# Nanobody replacements against an AlpA family transcriptional regulator

The target's only tryptophan sat in a helix rich in glutamates, at the site contacted by a 115-residue nanobody (VHH). That target was an AlpA family transcriptional regulator from the Terrabacteria group, possibly just one domain of it.

Target sequence: MTTSALRPALTAVDIGERLSLNRTSVYRLFSRKNHPLPHVRTGDTGVRVQADTFERWLREEEQMSVGATTSRRRA

Starting nanobody: QVQLQESGGGLVQAGGSLRLSCAASGSILDDDFVTWYRQAPGKQREWVATMIGKRSKRYASSVEGRFTLSRDNAKNTVYLQMNSLKPEDTAVYYCNLRDDDGDYWGQGTQVTVSS

In silico complex, binder last:
């Protein structure tokens, strides 16, 4: 039996406050083709993102072009 | 098609300051990520700082407190203010913009900090 996470999930409002974005911009992070923010839709209550998922997503965005991702690869 | 142009690099003595600019040919949206990377000779490219929106800014621990991001949306430009520069800050600095489906790079600007 795995223990379910007891930490509160972030709403779109919570994410907007953390990133200083309005609601429209937050929803564009959910739907972007380029590294979309993982989320779960809840029926009547909207969208939820686990706090650990949000922090990981931010770090992934920062690190996407560190090291071996350069387009100037030398064979 | 967004084009980026970095400027503001140069030679400066340790303790000095420089301001780098990253000018975009189109609008920078609030949900675009704008990131500065740097690469010194013989080293891997490293993350320096990332901005999303007008106020969400994150910095590498090696530069936090010395470097400051800002943006001017009317000019489609992001700035990196670099204070208290050290010789280990010497590198080519690259600006990157990631929007909904694109990944755009400038050509880089050289920063050289003499001791």
């Amino acid at each position: 039996m795995t223990t379910s996470a007891l930490r509160p999930a972030l709403t779109a409002v919570d994410i907007g406050e953390r990133l200083s974005l309005n609601r429209t911009s937050v929803y564009r992070l959910f739907s972007r083709k380029n590294h979309p923010l993982p989320h779960v839709r809840t029926g009547d209550t909207g969208v939820r993102v686990q706090a650990d998922t949000f922090e990981r997503w931010l770090r992934e965005e920062e690190q996407m072009s560190v090291g071996a991702t350069t387009s100037r690869r030398r064979a | 098609q967004v084009q980026l142009q970095e400027s503001g690099g140069g030679l400066v003595q340790a303790g000095g300051s420089l301001r780098l600019s990253c000018a975009a040919s189109g609008s920078i949206l609030d949900d675009d990520f704008v990131t500065w990377y740097r690469q010194a000779p013989g080293k891997q490219r490293e993350w320096v700082a990332t901005m999303i929106g007008k106020r969400s800014k994150r910095y590498a621990s090696s530069v936090e407190g010395r470097f400051t991001l800002s943006r001017d949306n009317a000019k489609n430009t992001v700035y990196l203010q670099m204070n208290s520069l050290k010789p280990e800050d010497t590198a080519v600095y690259y600006c990157n913009l990631r929007d909904d489906d694109g990944d755009y790079w400038g050509q880089g600007t050289q920063v050289t900090v003499s001791s």

Every effect below rests on predictions of the complex, so structures and outcomes alike were computed rather than measured. Each mutant was made from, and compared with, the best design so far, called the parent sequence. All replacements were in the nanobody, numbered sequentially rather than by an antibody scheme.

## F33I

F33I was worth a look because it was predicted to impair binding. In CDR1, F33 had lain against target R32, W57, L58 and E61, while the smaller isoleucine reached only W57 and E61. The lost packing may have mattered in this background, and phenylalanine stayed.

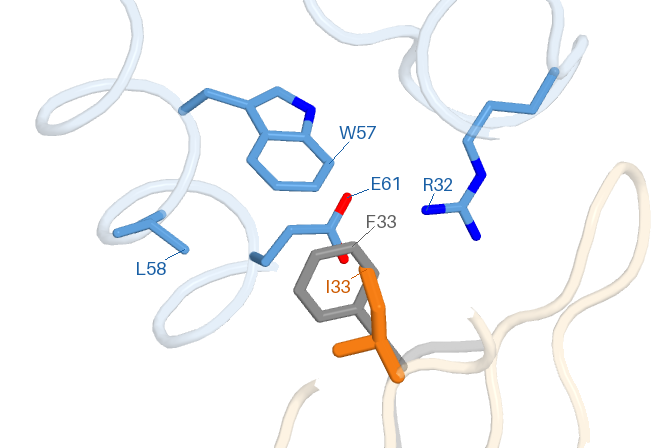
F33I with target R32, W57, L58 and E61, showing the old side chain in gray, the new one in orange and target residues in blue. In every panel, a dashed line is a polar contact in that particular model; some don't hold up in repeat predictions, and the text doesn't count them.

## F33L

Applied to the parent sequence, F33L disfavored binding in the model. Leucine kept only target E61 of the ring's partners, and nanobody D101 lost touch with target K33. Being hydrophobic was evidently not enough, so it was dropped.

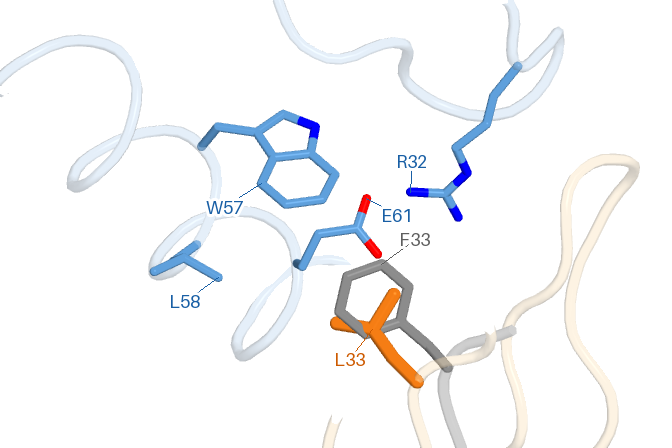
F33L with target R32, W57, L58 and E61.

## R58S

The R58S mutant was predicted to be less able to bind. This CDR2 arginine had packed against target E62 and formed a salt bridge with it. Serine offered only a hydrogen bond, probably a poor trade, and was discarded.

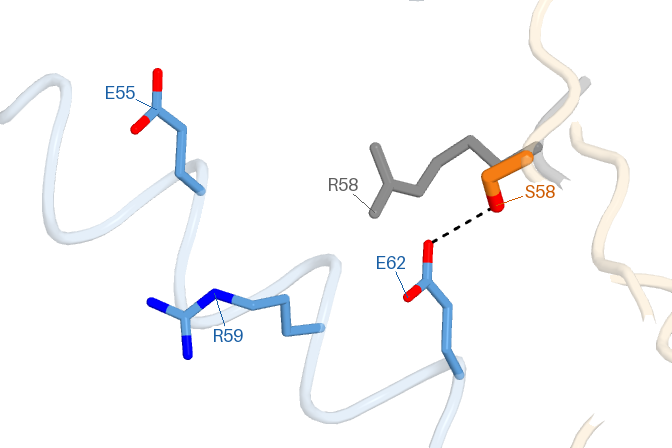
R58S with target E55, R59 and E62.

## D31E

For D31E, predicted binding went essentially nowhere. The longer CDR1 acid kept the salt bridge to target R28 and the packing on target S25, R28 and L29. An added hydrogen bond to S25 brought no clear benefit, so the parent sequence stood.

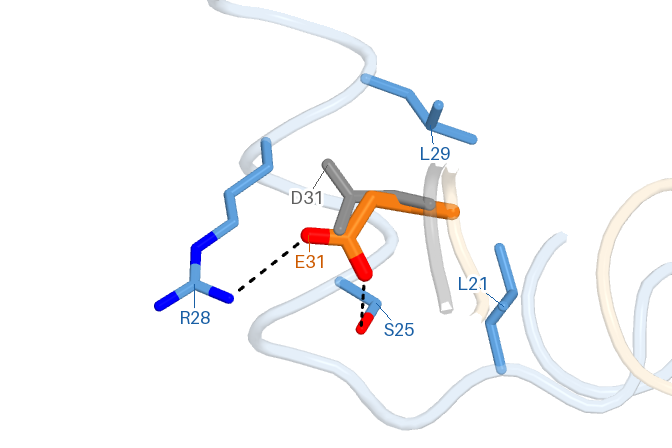
D31E with target L21, S25, R28 and L29.

## R55K and S56W

Set against the parent sequence, the R55K/S56W mutant was superior in predicted binding and replaced it. In CDR2, lysine kept the arginine's contact with target S20. Serine had touched target L19, whereas tryptophan spanned both L19 and L58. Nanobody K54 also met target S20, and framework Y37 gained a hydrogen bond to the target's S65 backbone.

Covering leucines with a large ring was a plausible benefit, but neither replacement was tested alone.

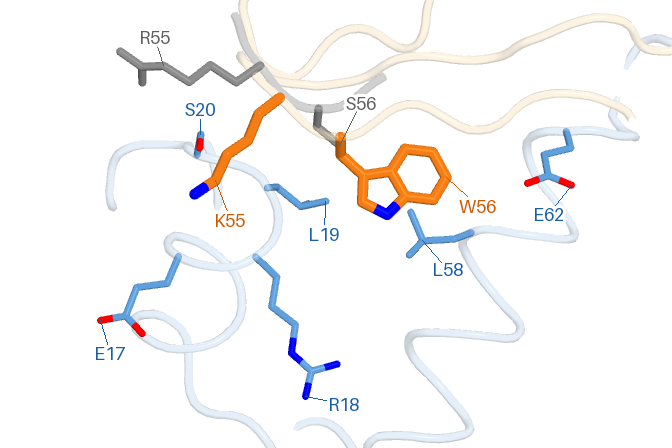
R55K and S56W with target residues including L19, S20 and L58.

## D31Q

With D31Q, modelled binding came out stronger, and this mutant became the parent sequence. Glutamine gave up the salt bridge to target R28 and a contact with L21, but hydrogen-bonded to S25 and still packed on S25, R28 and L29. Nanobody K54 left target S20.

Meanwhile, D100 in CDR3 took over the pairing with target R28. Since glutamate had also reached S25 without benefit, that handover may have been the useful part.

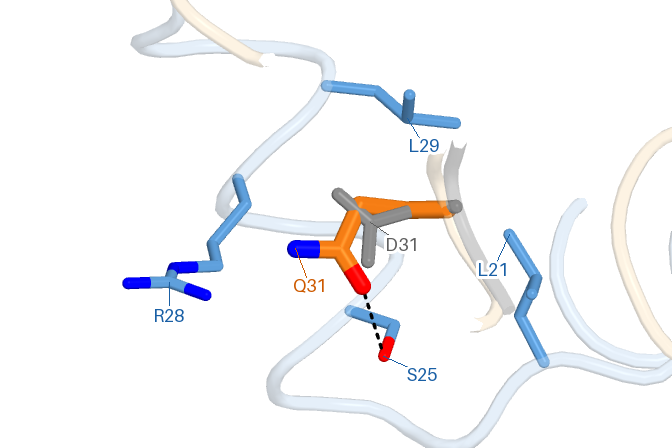
D31Q with target L21, S25, R28 and L29.

## R98L

R98L was notable for greatly impairing predicted binding, and was rejected. Despite lying near the like-charged target R32, this CDR3 arginine had made a salt bridge to target E61, a hydrogen bond to N34 and a contact with M64. Leucine, unable to supply either polar interaction, merely rested against N34. Nanobody F33, I52 and D103 lost contacts too.

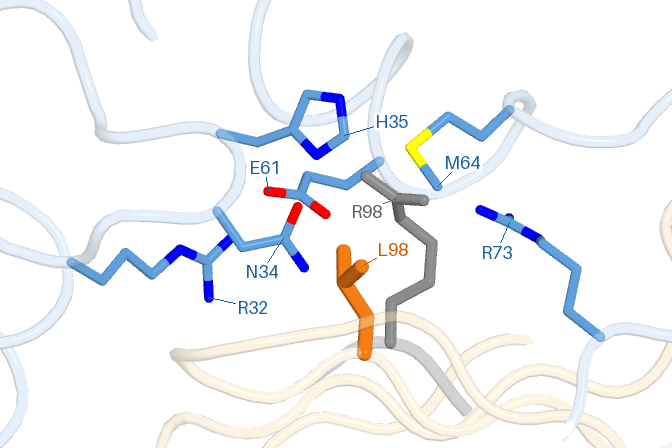
R98L with target R32, N34, E61 and M64.

## F33R

Introduced into the parent sequence, F33R disfavored modelled binding and was not kept. Arginine formed a salt bridge with target E61 and hydrogen bonds to its backbone and to S65, but abandoned R32, W57 and L58. The nanobody shifted, and its Y37 lost contacts with target E62, S65 and V66. The new polar bonds apparently could not compensate.

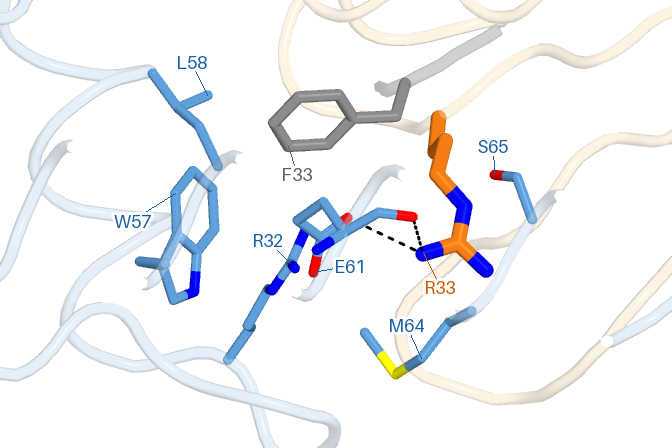
F33R with target R32, W57, L58, E61 and S65.

## G102R

G102R was expected to leave the nanobody about as able to bind, so glycine stayed. Both residues hydrogen-bonded to target N34 through the CDR3 backbone, which probably explained the tolerance. Nanobody K55 lost its contact with target S20 at no evident cost.

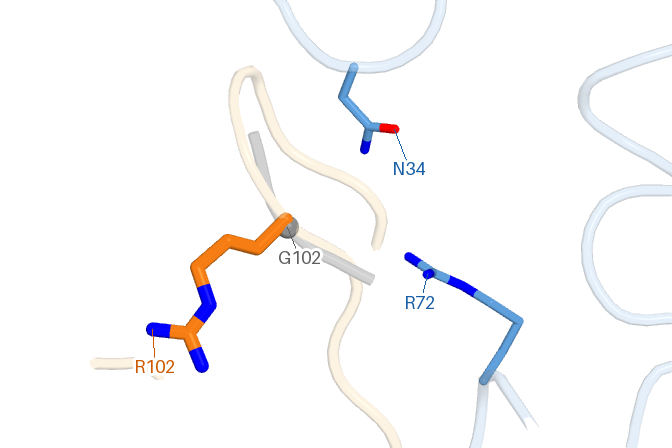
G102R with target N34 and R72.

## F33G

For F33G, predicted binding went sharply downward, and the mutant was dropped. Without a side chain, the position had no stable contact with the target. The nanobody changed its seating, and its Y37, I52 and R98 each lost packing, suggesting that bulk here helped position the wider interface.

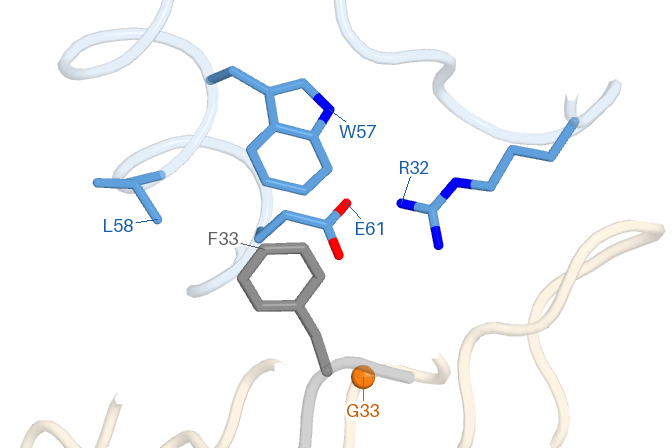
F33G with target R32, W57, L58 and E61.

## R98I

Compared with the parent sequence, R98I was far inferior in predicted binding. Isoleucine touched target E61, but the salt bridge, the hydrogen bond to N34 and the contact with M64 were gone. Together with the leucine result, this suggested a need for arginine's reach and charged tip, which were retained.

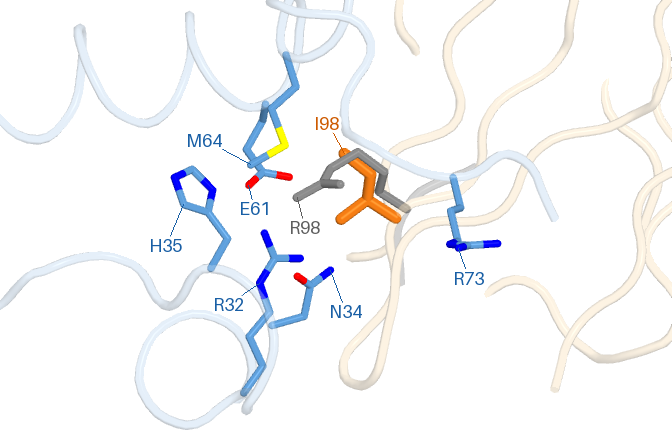
R98I with target R32, N34, E61 and M64.

## F33I, with Q31, K55 and W56 present

With F33I, computed binding now came out stronger, making this the parent sequence. As before, isoleucine held target W57 and E61 and released R32 and L58. This time nanobody T50 gained packing on target E62, and nanobody R58 gained a salt bridge to target E55. R58 also stopped packing on E62, and nanobody I52 left target L19 and L29.

Isoleucine's own contacts could not explain the reversal. Perhaps W56, now covering target L58, had made the phenyl ring dispensable.

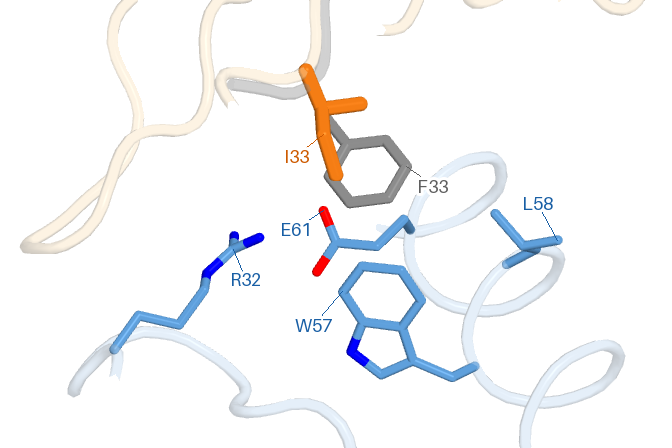
F33I in the later background, with target R32, W57, L58 and E61.

## R58H

R58H was interesting in that it hardly moved predicted binding, so arginine remained. Histidine exchanged salt bridges to target E55 and E62 for a hydrogen bond and packing on E62, and avoided the like charge of target R59. That relief, plus packing that serine had lacked, may have balanced the loss.

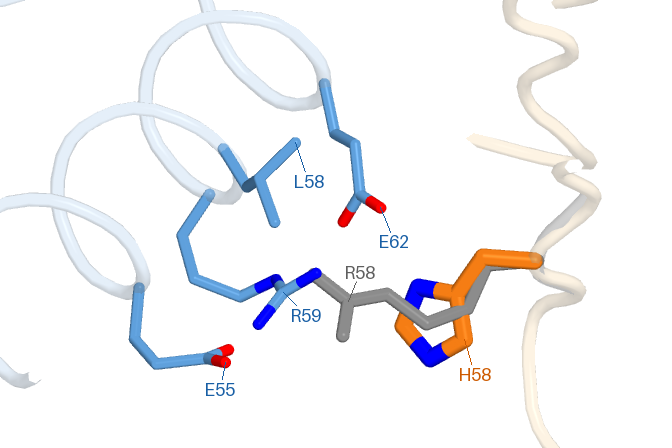
R58H with target E55, L58, R59 and E62.

## Q31K

Applied to the parent sequence, Q31K strongly disfavored modelled binding and was discarded. Lysine lost the hydrogen bond to target S25 and the packing on L29, and put a positive charge beside target R28. Repulsion was a likely cause. Nanobody R58 also lost its bridge to target E55.

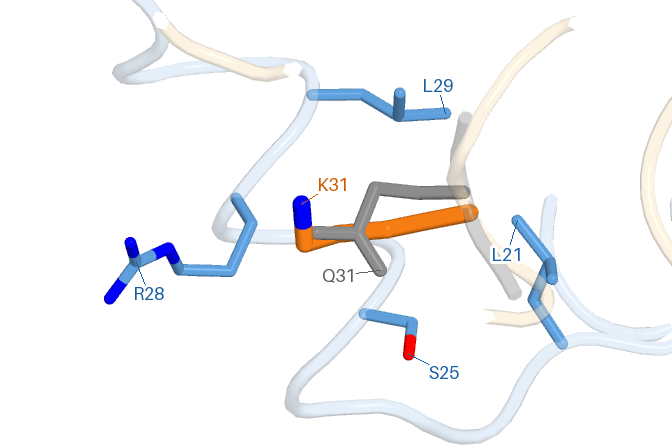
Q31K with target L21, S25, R28 and L29.

## T50N

T50N was predicted to leave the nanobody less able to bind, so threonine stayed. It had packed against target E62 from CDR2, whereas asparagine only grazed E61 and E62, and nanobody R58 again lost target E55. The compact, branched side chain seemed the better fit.

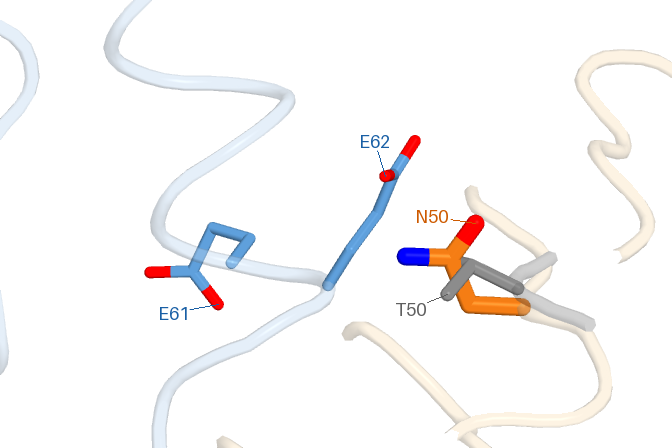
T50N with target E61 and E62.

## Q31E and T50D

For Q31E with T50D, predicted binding fell steeply, and neither was kept. The model could not place this mutant reliably, so its contacts were unknown. Glutamate at 31 had been tolerated earlier, and an acid at 50 could have repelled target E62. That cast suspicion on T50D without isolating it.

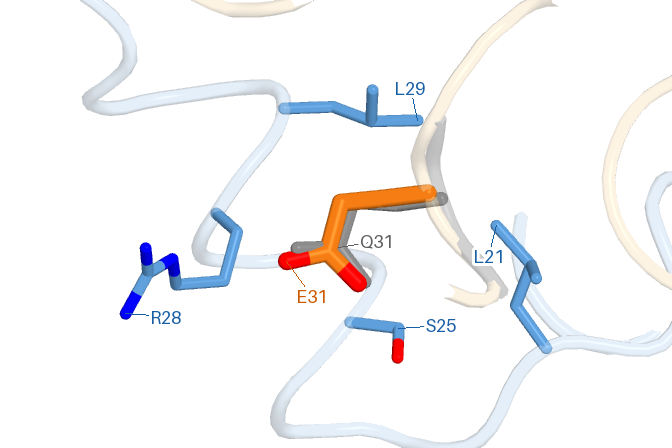
Q31E with target L21, S25, R28 and L29, the mutant overlaid on the earlier design's pose.

## T35N

Set against the parent sequence, T35N proved inferior in predicted binding and was dropped. The CDR1 threonine had only brushed target E61 and E62, while asparagine hydrogen-bonded to the E61 backbone. The contacts did not explain the decline.

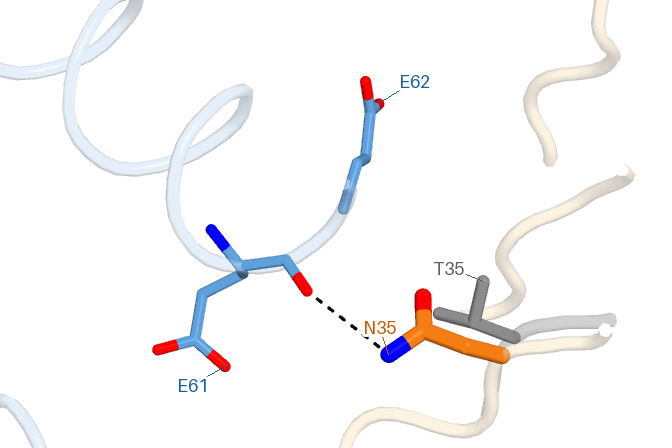
T35N with target E61 and E62.

## The resulting nanobody

The best design carried D31Q, F33I, R55K and S56W. Its predicted binding was far better than the starting nanobody's, and its interface was modelled with confidence.

Final sequence: QVQLQESGGGLVQAGGSLRLSCAASGSILDQDIVTWYRQAPGKQREWVATMIGKKWKRYASSVEGRFTLSRDNAKNTVYLQMNSLKPEDTAVYYCNLRDDDGDYWGQGTQVTVSS

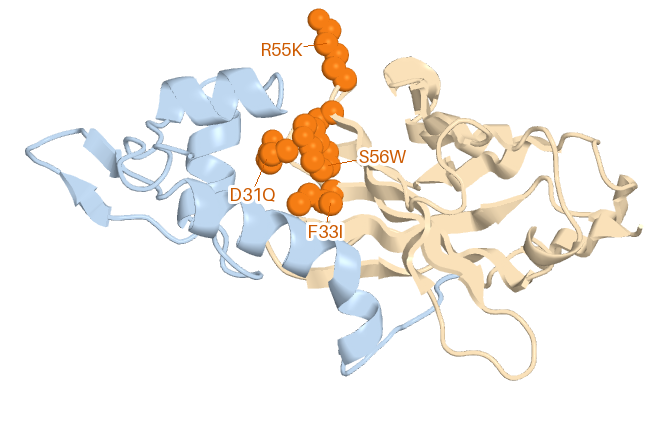
The whole final complex, with the target in pale blue, the nanobody in pale orange and changed side chains as orange spheres.

## What the predictions favored

The predictions favored keeping nanobody R98, which linked target E61 and N34, alongside CDR3 backbone bonds to the target's K33–N34 loop. At nanobody 31, they preferred neutral glutamine against target S25, with nanobody D100 pairing with target R28.

Nanobody 33 needed a hydrophobic side chain reaching target W57: phenylalanine at first, isoleucine in the later background. W56, introduced together with K55, covered target L19 and L58. Around target E62, the model favored nanobody T50 and either arginine or histidine at 58. Framework Y37, R45, W47 and W105 also contacted the target near E62 and S65, but were never varied.

The replacements to avoid, by these predictions, were aliphatic residues at nanobody 98, lysine at 31, glycine, arginine or leucine at 33, serine at 58, asparagine at 35 or 50, and probably an acid at 50. An extra hydrogen bond did not guarantee a predicted gain, and a replacement's value could change with its neighbors.